This site poses a mixed chemical problem. Greasy side chains, several of them aromatic, lie among lysines, arginines and glutamates, so a binder must bury a hydrophobic face while meeting charges of both signs around it. The target is an archaeal topoisomerase, and the chain shown may be only one domain of it. The binder is a minibinder of three helices.

Target sequence: MFEDWDEWIRSLKKDSKEKLILVEGKKDKKALTMLGIRPEAIITLKGKAMFKIVEEIVDYGKECIILFDLDKKGKELYAEISKLLRRFGIKVDNRYRNFLFKTKLRQIEGILHYLKTIEA

Starting binder sequence: SEEREERVERLDRGLFRAFDAMLDAIEAAGVELTPASVREHLKAFREDAGVEDEVDAELEALEQ

On the target, the greasy patch includes M50, F51, I81, L84 and F88. Basic residues K52, K73, K83 and R87 lie around it, as do the acids E55, E76 and E80. A loop from K46 to A49 runs along one edge.

In the starting binder, helix 1 sends F16 and F19 into the patch, with R13 facing E80 and D20, D24 and E27 facing R87. Helix 2 adds L42 and F45, while R46 pairs with E55. Helix 3 covers K52 and the loop. Every structure and every outcome below is a computational model's prediction; none of it was observed in an experiment.

Each step tries one mutation on the reference, the best design so far.

### Step 1: L59S

L59 sits on the binder's helix 3 and packs against the target's G47 and K48. The mutation puts a short, polar serine there.

The variant ranks lower than the reference, so L59 stays. The model finds no reliable position for S59, and the packing on the loop disappears. A likely reason is that serine offers too little greasy surface to replace leucine.

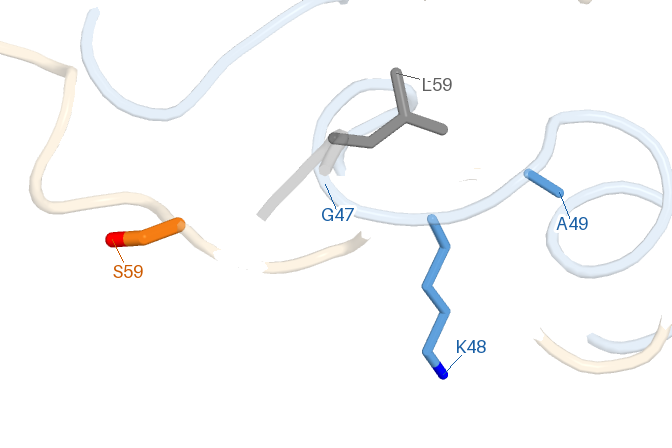
L59S, with the old side chain in gray, the new one in orange and the target's G47, K48 and A49 in blue. Each close-up shows one of several predicted models, with close polar atoms joined by dashes; only those that persist from model to model count as bonds in the text.

### Step 2: D12S

D12, on helix 1, packs on the target's A49 and M50, and its side chain hydrogen-bonds to the backbone of M50. Serine is smaller and uncharged, but still polar.

This mutation is predicted to be tolerated: the variant scores level with the reference, which is kept. S12 loses the packing but retains the hydrogen bond to M50's backbone. That retained bond may be why the change costs so little.

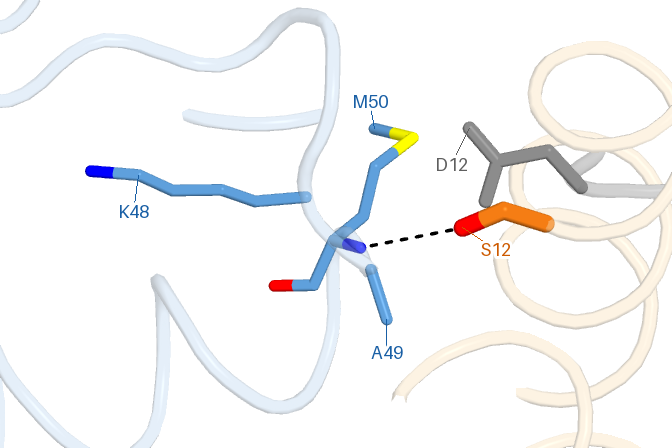
D12S beside the target's K48, A49 and M50.

### Step 3: L33M

L33 lies in the loop between helices 1 and 2 and packs on the target's F88. Methionine is also hydrophobic, but more flexible.

Again the score hardly moves, and the reference keeps L33. M33 makes no lasting contact with the target. Elsewhere, R17 gains a salt bridge with E80, while L15 and L23 lose their packing on F51 and F88. The even result suggests that the L33 contact with F88 contributes little by itself.

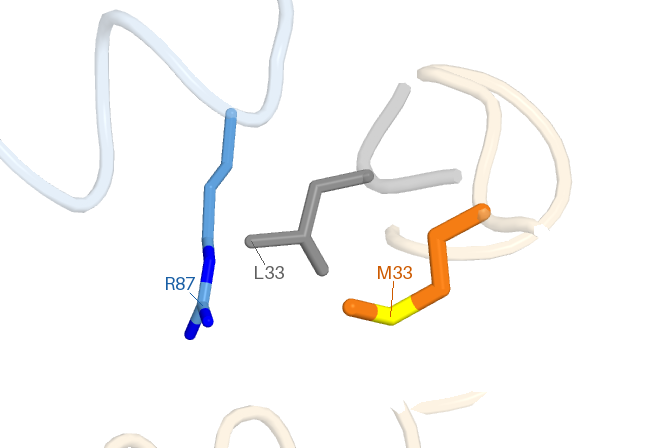
L33M, with the target's R87 drawn.

### Step 4: L42F

L42, on helix 2, packs on the target's F51 and E55. Phenylalanine keeps the site hydrophobic and adds an aromatic ring.

The variant scores above the reference and replaces it, so F42 is carried forward. F42 holds on to F51 and E55 and also reaches F88. Other contacts shift too: R17 now pairs with E80 and D20 with K83, while F16 loses its packing on F51. The larger aromatic surface between two target phenylalanines probably helps, though the model does not separate its effect from those shifts.

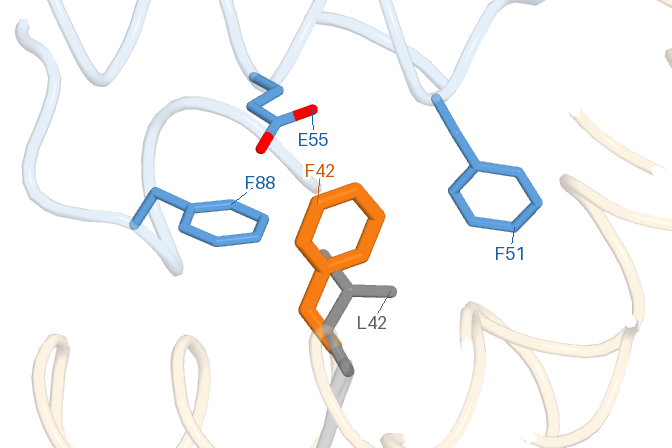
L42F beside the target's F51, E55 and F88.

### Step 5: E63Q

E63, near the end of helix 3, packs on the target's K46 and G47. Glutamine has nearly the same size but no charge.

There is no real change in rank, and E63 remains in the reference. Q63 still packs on G47 but no longer on K46. New salt bridges appear elsewhere, R13 with E76 and R39 with D59, yet they bring no predicted gain. The charge at position 63 seems to matter little, which fits the absence of a salt bridge there in the reference.

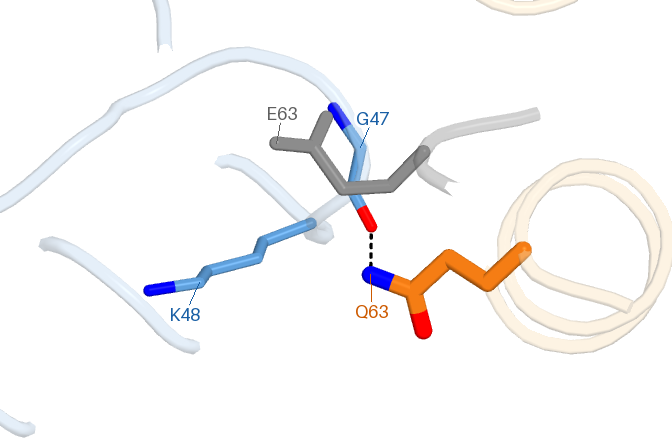
E63Q beside the target's G47 and K48.

### Step 6: R46S

R46, on helix 2, forms a salt bridge with the target's E55. Serine is short and neutral.

The mutation is predicted to be damaging, and R46 stays. S46 has no dependable placement in the model, and the salt bridge is gone. Serine has no positive charge to offer E55, which probably accounts for the loss.

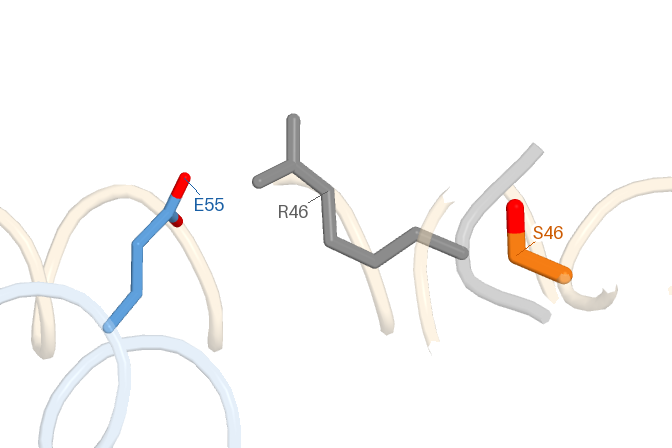
R46S beside the target's E55.

### Step 7: P35E

P35, at the start of helix 2, packs on the target's F88 and G89. The mutation swaps a rigid, uncharged residue for a flexible acid.

The variant ranks far higher than the reference and takes its place, now carrying both F42 and E35. Yet E35 packs on the same two residues as P35 did. Around it, E9 regains a salt bridge with K73, R13 packs on L77 and F16 packs on F51, while L15 loses F51 and D20 loses its salt bridge with R87. These contacts do not fully explain so large a gain. One possibility is that an added negative charge suits a surface rich in lysine and arginine.

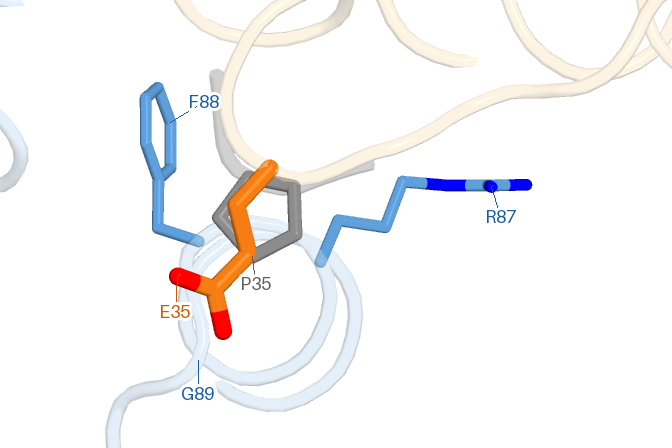
P35E beside the target's R87, F88 and G89.

### Step 8: D56E

D56, on helix 3, has three roles: its side chain hydrogen-bonds to the backbone of the target's A49, it packs on A49 and K52, and it forms a salt bridge with K52. Glutamate keeps the charge on a longer side chain.

The longer acid scores below the reference, and D56 is retained. E56 still hydrogen-bonds to A49's backbone and packs on K48 and K52, but the salt bridge with K52 is lost. The binder's R46 also comes near K52, placing two positive charges close together. The extra length probably fits this spot less well.

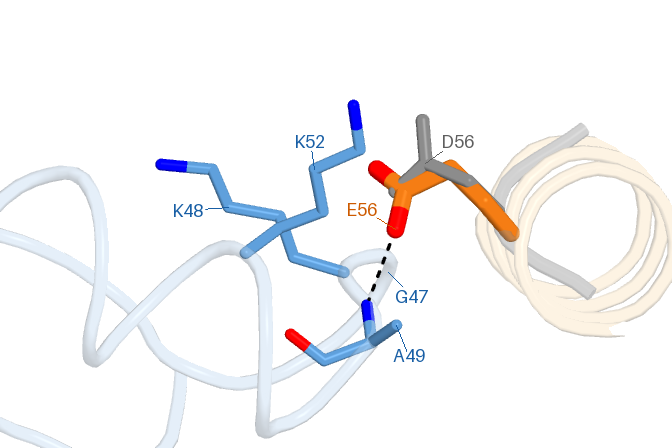
D56E beside the target's G47, K48, A49 and K52.

### Step 9: R17T

R17, on helix 1, forms salt bridges with the target's E76 and E80 and packs on E80. Threonine is much shorter and carries no charge.

This is a severe loss by prediction, so R17 stays. T17 has no trustworthy position in the model, and both salt bridges vanish. Two target acids left without their positive partner are the likely cause.

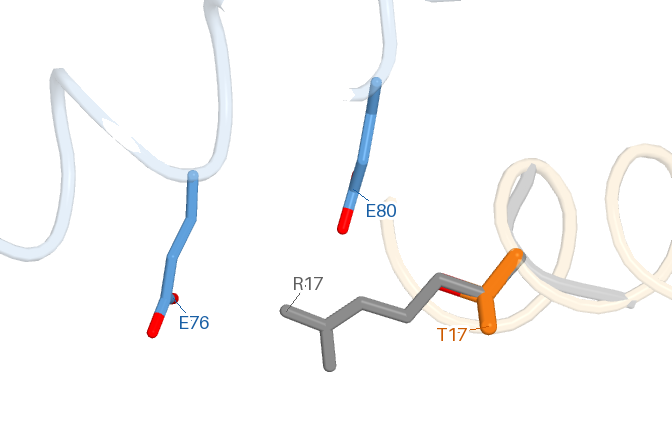
R17T beside the target's E76 and E80.

### Step 10: D20A

D20, one turn of helix 1 further along, packs on the target's K83 and forms a salt bridge with it. Alanine removes nearly all of the side chain.

The variant ranks far below the reference, which keeps D20. A20 only grazes R87. Further away, R17 loses its salt bridge with E76, F16 its packing on V54 and E52 its packing on K52. The missing negative charge opposite K83 is a plausible reason, perhaps compounded by those other losses.

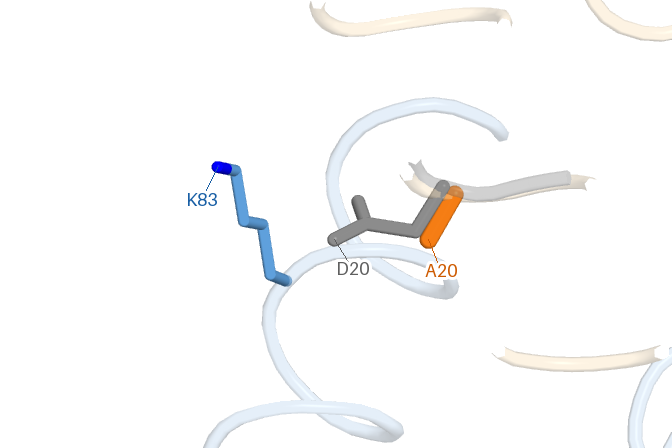
D20A beside the target's K83.

### Step 11: D12Y

Position 12 returns, still an aspartate that packs on the target's A49 and M50 and hydrogen-bonds to M50's backbone. Tyrosine is large and aromatic.

Here the predicted damage is large, and D12 is kept. Y12 packs on A49, M50 and F51, so it touches more of the target, but the hydrogen bond to M50 is gone. R17 also loses its salt bridge with E76. Since serine at this position kept the hydrogen bond and scored level, losing that bond is a reasonable explanation.

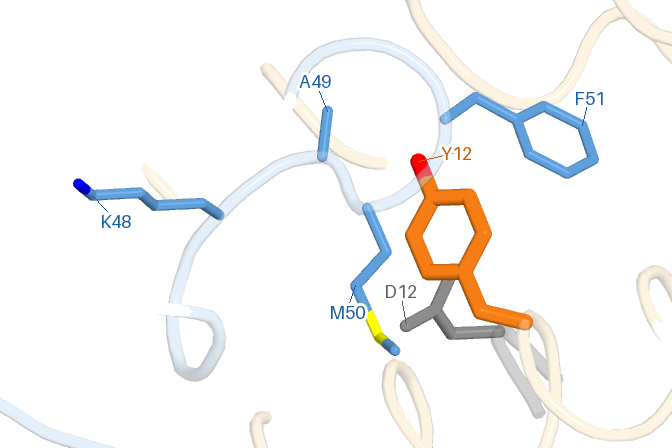
D12Y beside the target's K48, A49, M50 and F51.

### Step 12: E52P

E52, at the start of helix 3, packs on the target's F51 and K52. Proline is rigid and uncharged.

The variant falls far below the reference, and E52 remains. P52 still packs on F51 but leaves K52, and the neighbouring D53 and D56 both lose their salt bridges with K52. Weaker negative charge around this lysine probably explains much of the drop.

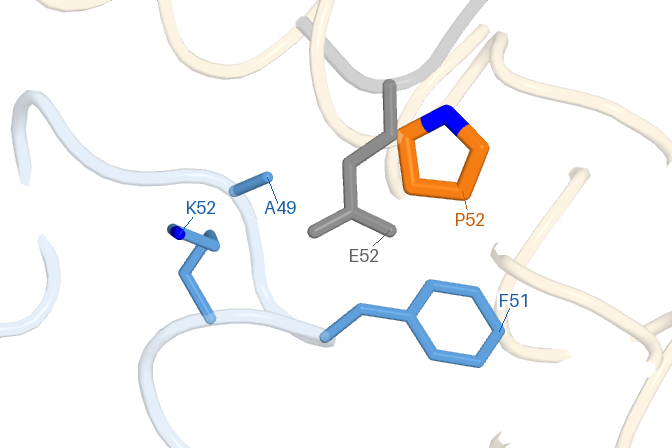
E52P beside the target's A49, F51 and K52.

### Step 13: E27K

E27, on helix 1, forms a salt bridge with the target's R87. Lysine reverses the charge.

The reversal is predicted to be strongly damaging, so the reference holds on to E27. K27 cannot be placed with confidence, and the salt bridge is lost. A lysine would be expected to repel R87 rather than pair with it.

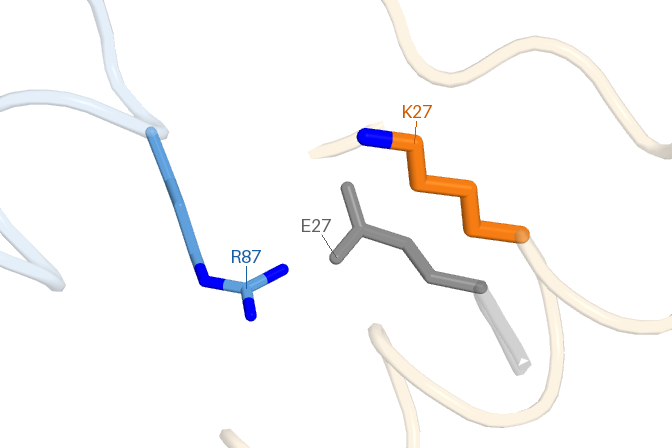
E27K beside the target's R87.

### Step 14: E60S

E60, on helix 3, makes only slight contact with the target's G47. Serine is smaller and neutral.

The mutation is predicted to be advantageous, and S60 joins F42 and E35 in the reference. The backbone of residue 60 now hydrogen-bonds to the backbone of G47, while E9 loses its salt bridge with K73. The new bond does not involve serine's side chain; a smaller residue may simply let the two backbones come closer.

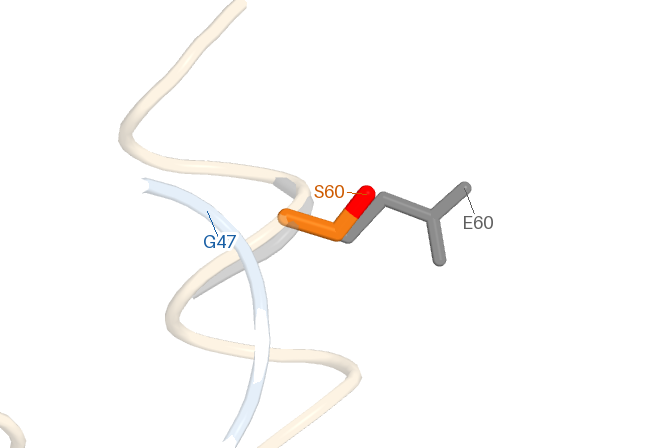
E60S beside the target's G47.

### Step 15: A61E

A61, next along helix 3, has no lasting contact with the target. Glutamate is longer and charged.

The two designs score about equally, and A61 stays. E61 makes no lasting contact either, which fits the flat result.

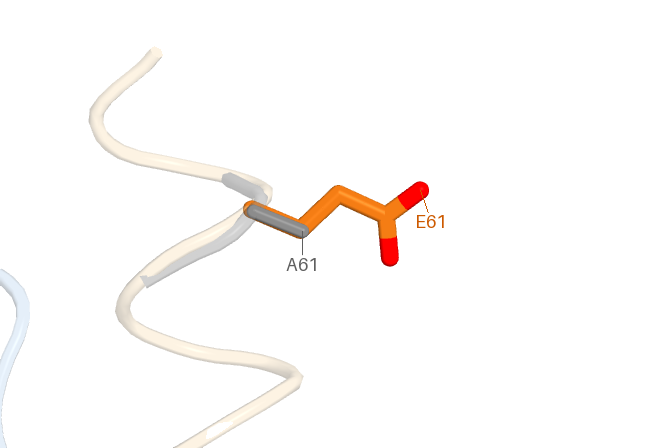
A61E, with no target residue close enough to be drawn.

### Step 16: V55L

V55, on helix 3, lightly touches the target's A49. Leucine is slightly larger and equally greasy.

No meaningful difference is predicted, and the reference keeps V55. L55 touches A49 just as lightly, though the nearby L59 now packs on A49 as well. The similar character of the two side chains probably explains the similar score.

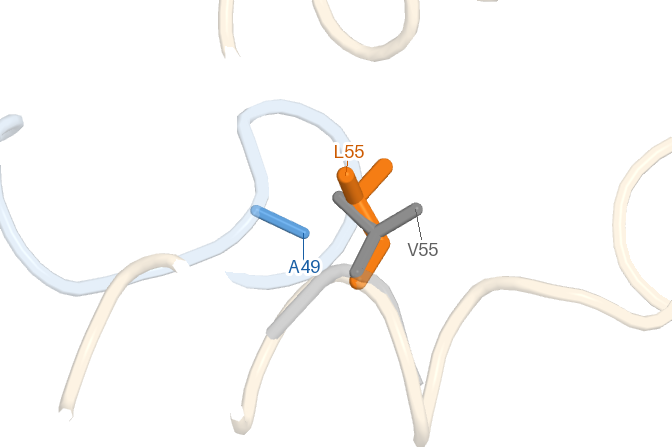
V55L beside the target's A49.

### Step 17: D56L

D56 is tested again, still bonded to A49's backbone and paired with K52. Leucine is of similar size but greasy.

The variant scores far below the reference, and D56 stays. L56 packs on A49 but has neither the hydrogen bond nor the salt bridge. R13 and R17 also lose their salt bridges with E76, and F42 its packing on V54. Leucine cannot supply the polar contacts that this position makes, which is the likeliest reason.

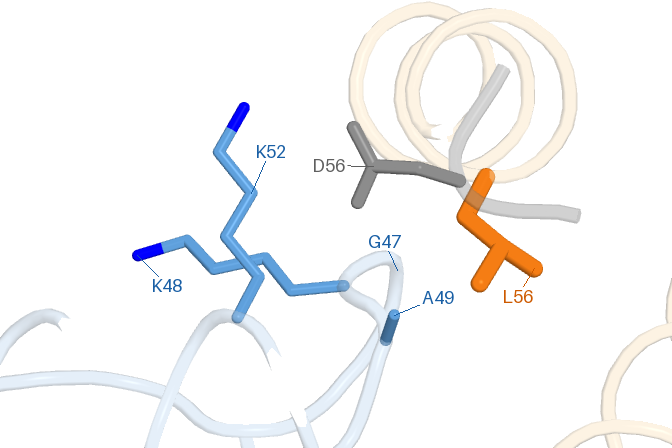
D56L beside the target's G47, K48, A49 and K52.

### The final design

The best design carries L42F, P35E and E60S, and it ranks far above the start by prediction. Whether it binds in reality is unknown.

Final binder sequence: SEEREERVERLDRGLFRAFDAMLDAIEAAGVELTEASVREHFKAFREDAGVEDEVDAELSALEQ

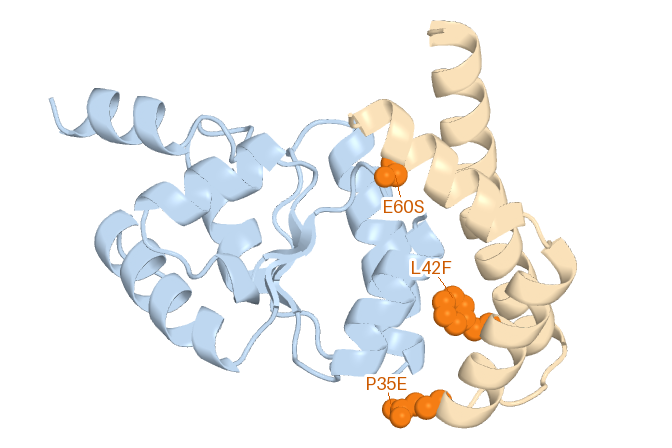
The whole final complex, with the target in pale blue, the binder in pale orange and the side chains that differ from the start as orange spheres.

### What this target wants from a binder

The predictions favor matched charges around a greasy center. On helix 1, that means a positive residue at 17 for E76 and E80, and negative ones at 20 and 27 for K83 and R87. On helix 2, it means a positive residue at 46 for E55. On helix 3, acids at 52 and 56 suit K52, and aspartate serves better than glutamate at 56.

In the center, an aromatic side chain at 42 is favored over leucine for meeting F51 and F88. F16 and F19 also pack there, but neither was tested. At the loop, leucine at 59 is preferred to serine, while serine at 60 is preferred to glutamate. Position 12 favors a small polar side chain that can hydrogen-bond to M50's backbone. Glutamate at 35 is strongly favored over proline, for reasons the contacts leave unclear.

Positions 33, 55, 61 and 63 tolerated the one change tried at each. The changes to avoid are those that remove or reverse a charge paired with the target, or that trade a polar contact with its backbone for greasy bulk. More contact is not always better, as tyrosine at 12 shows.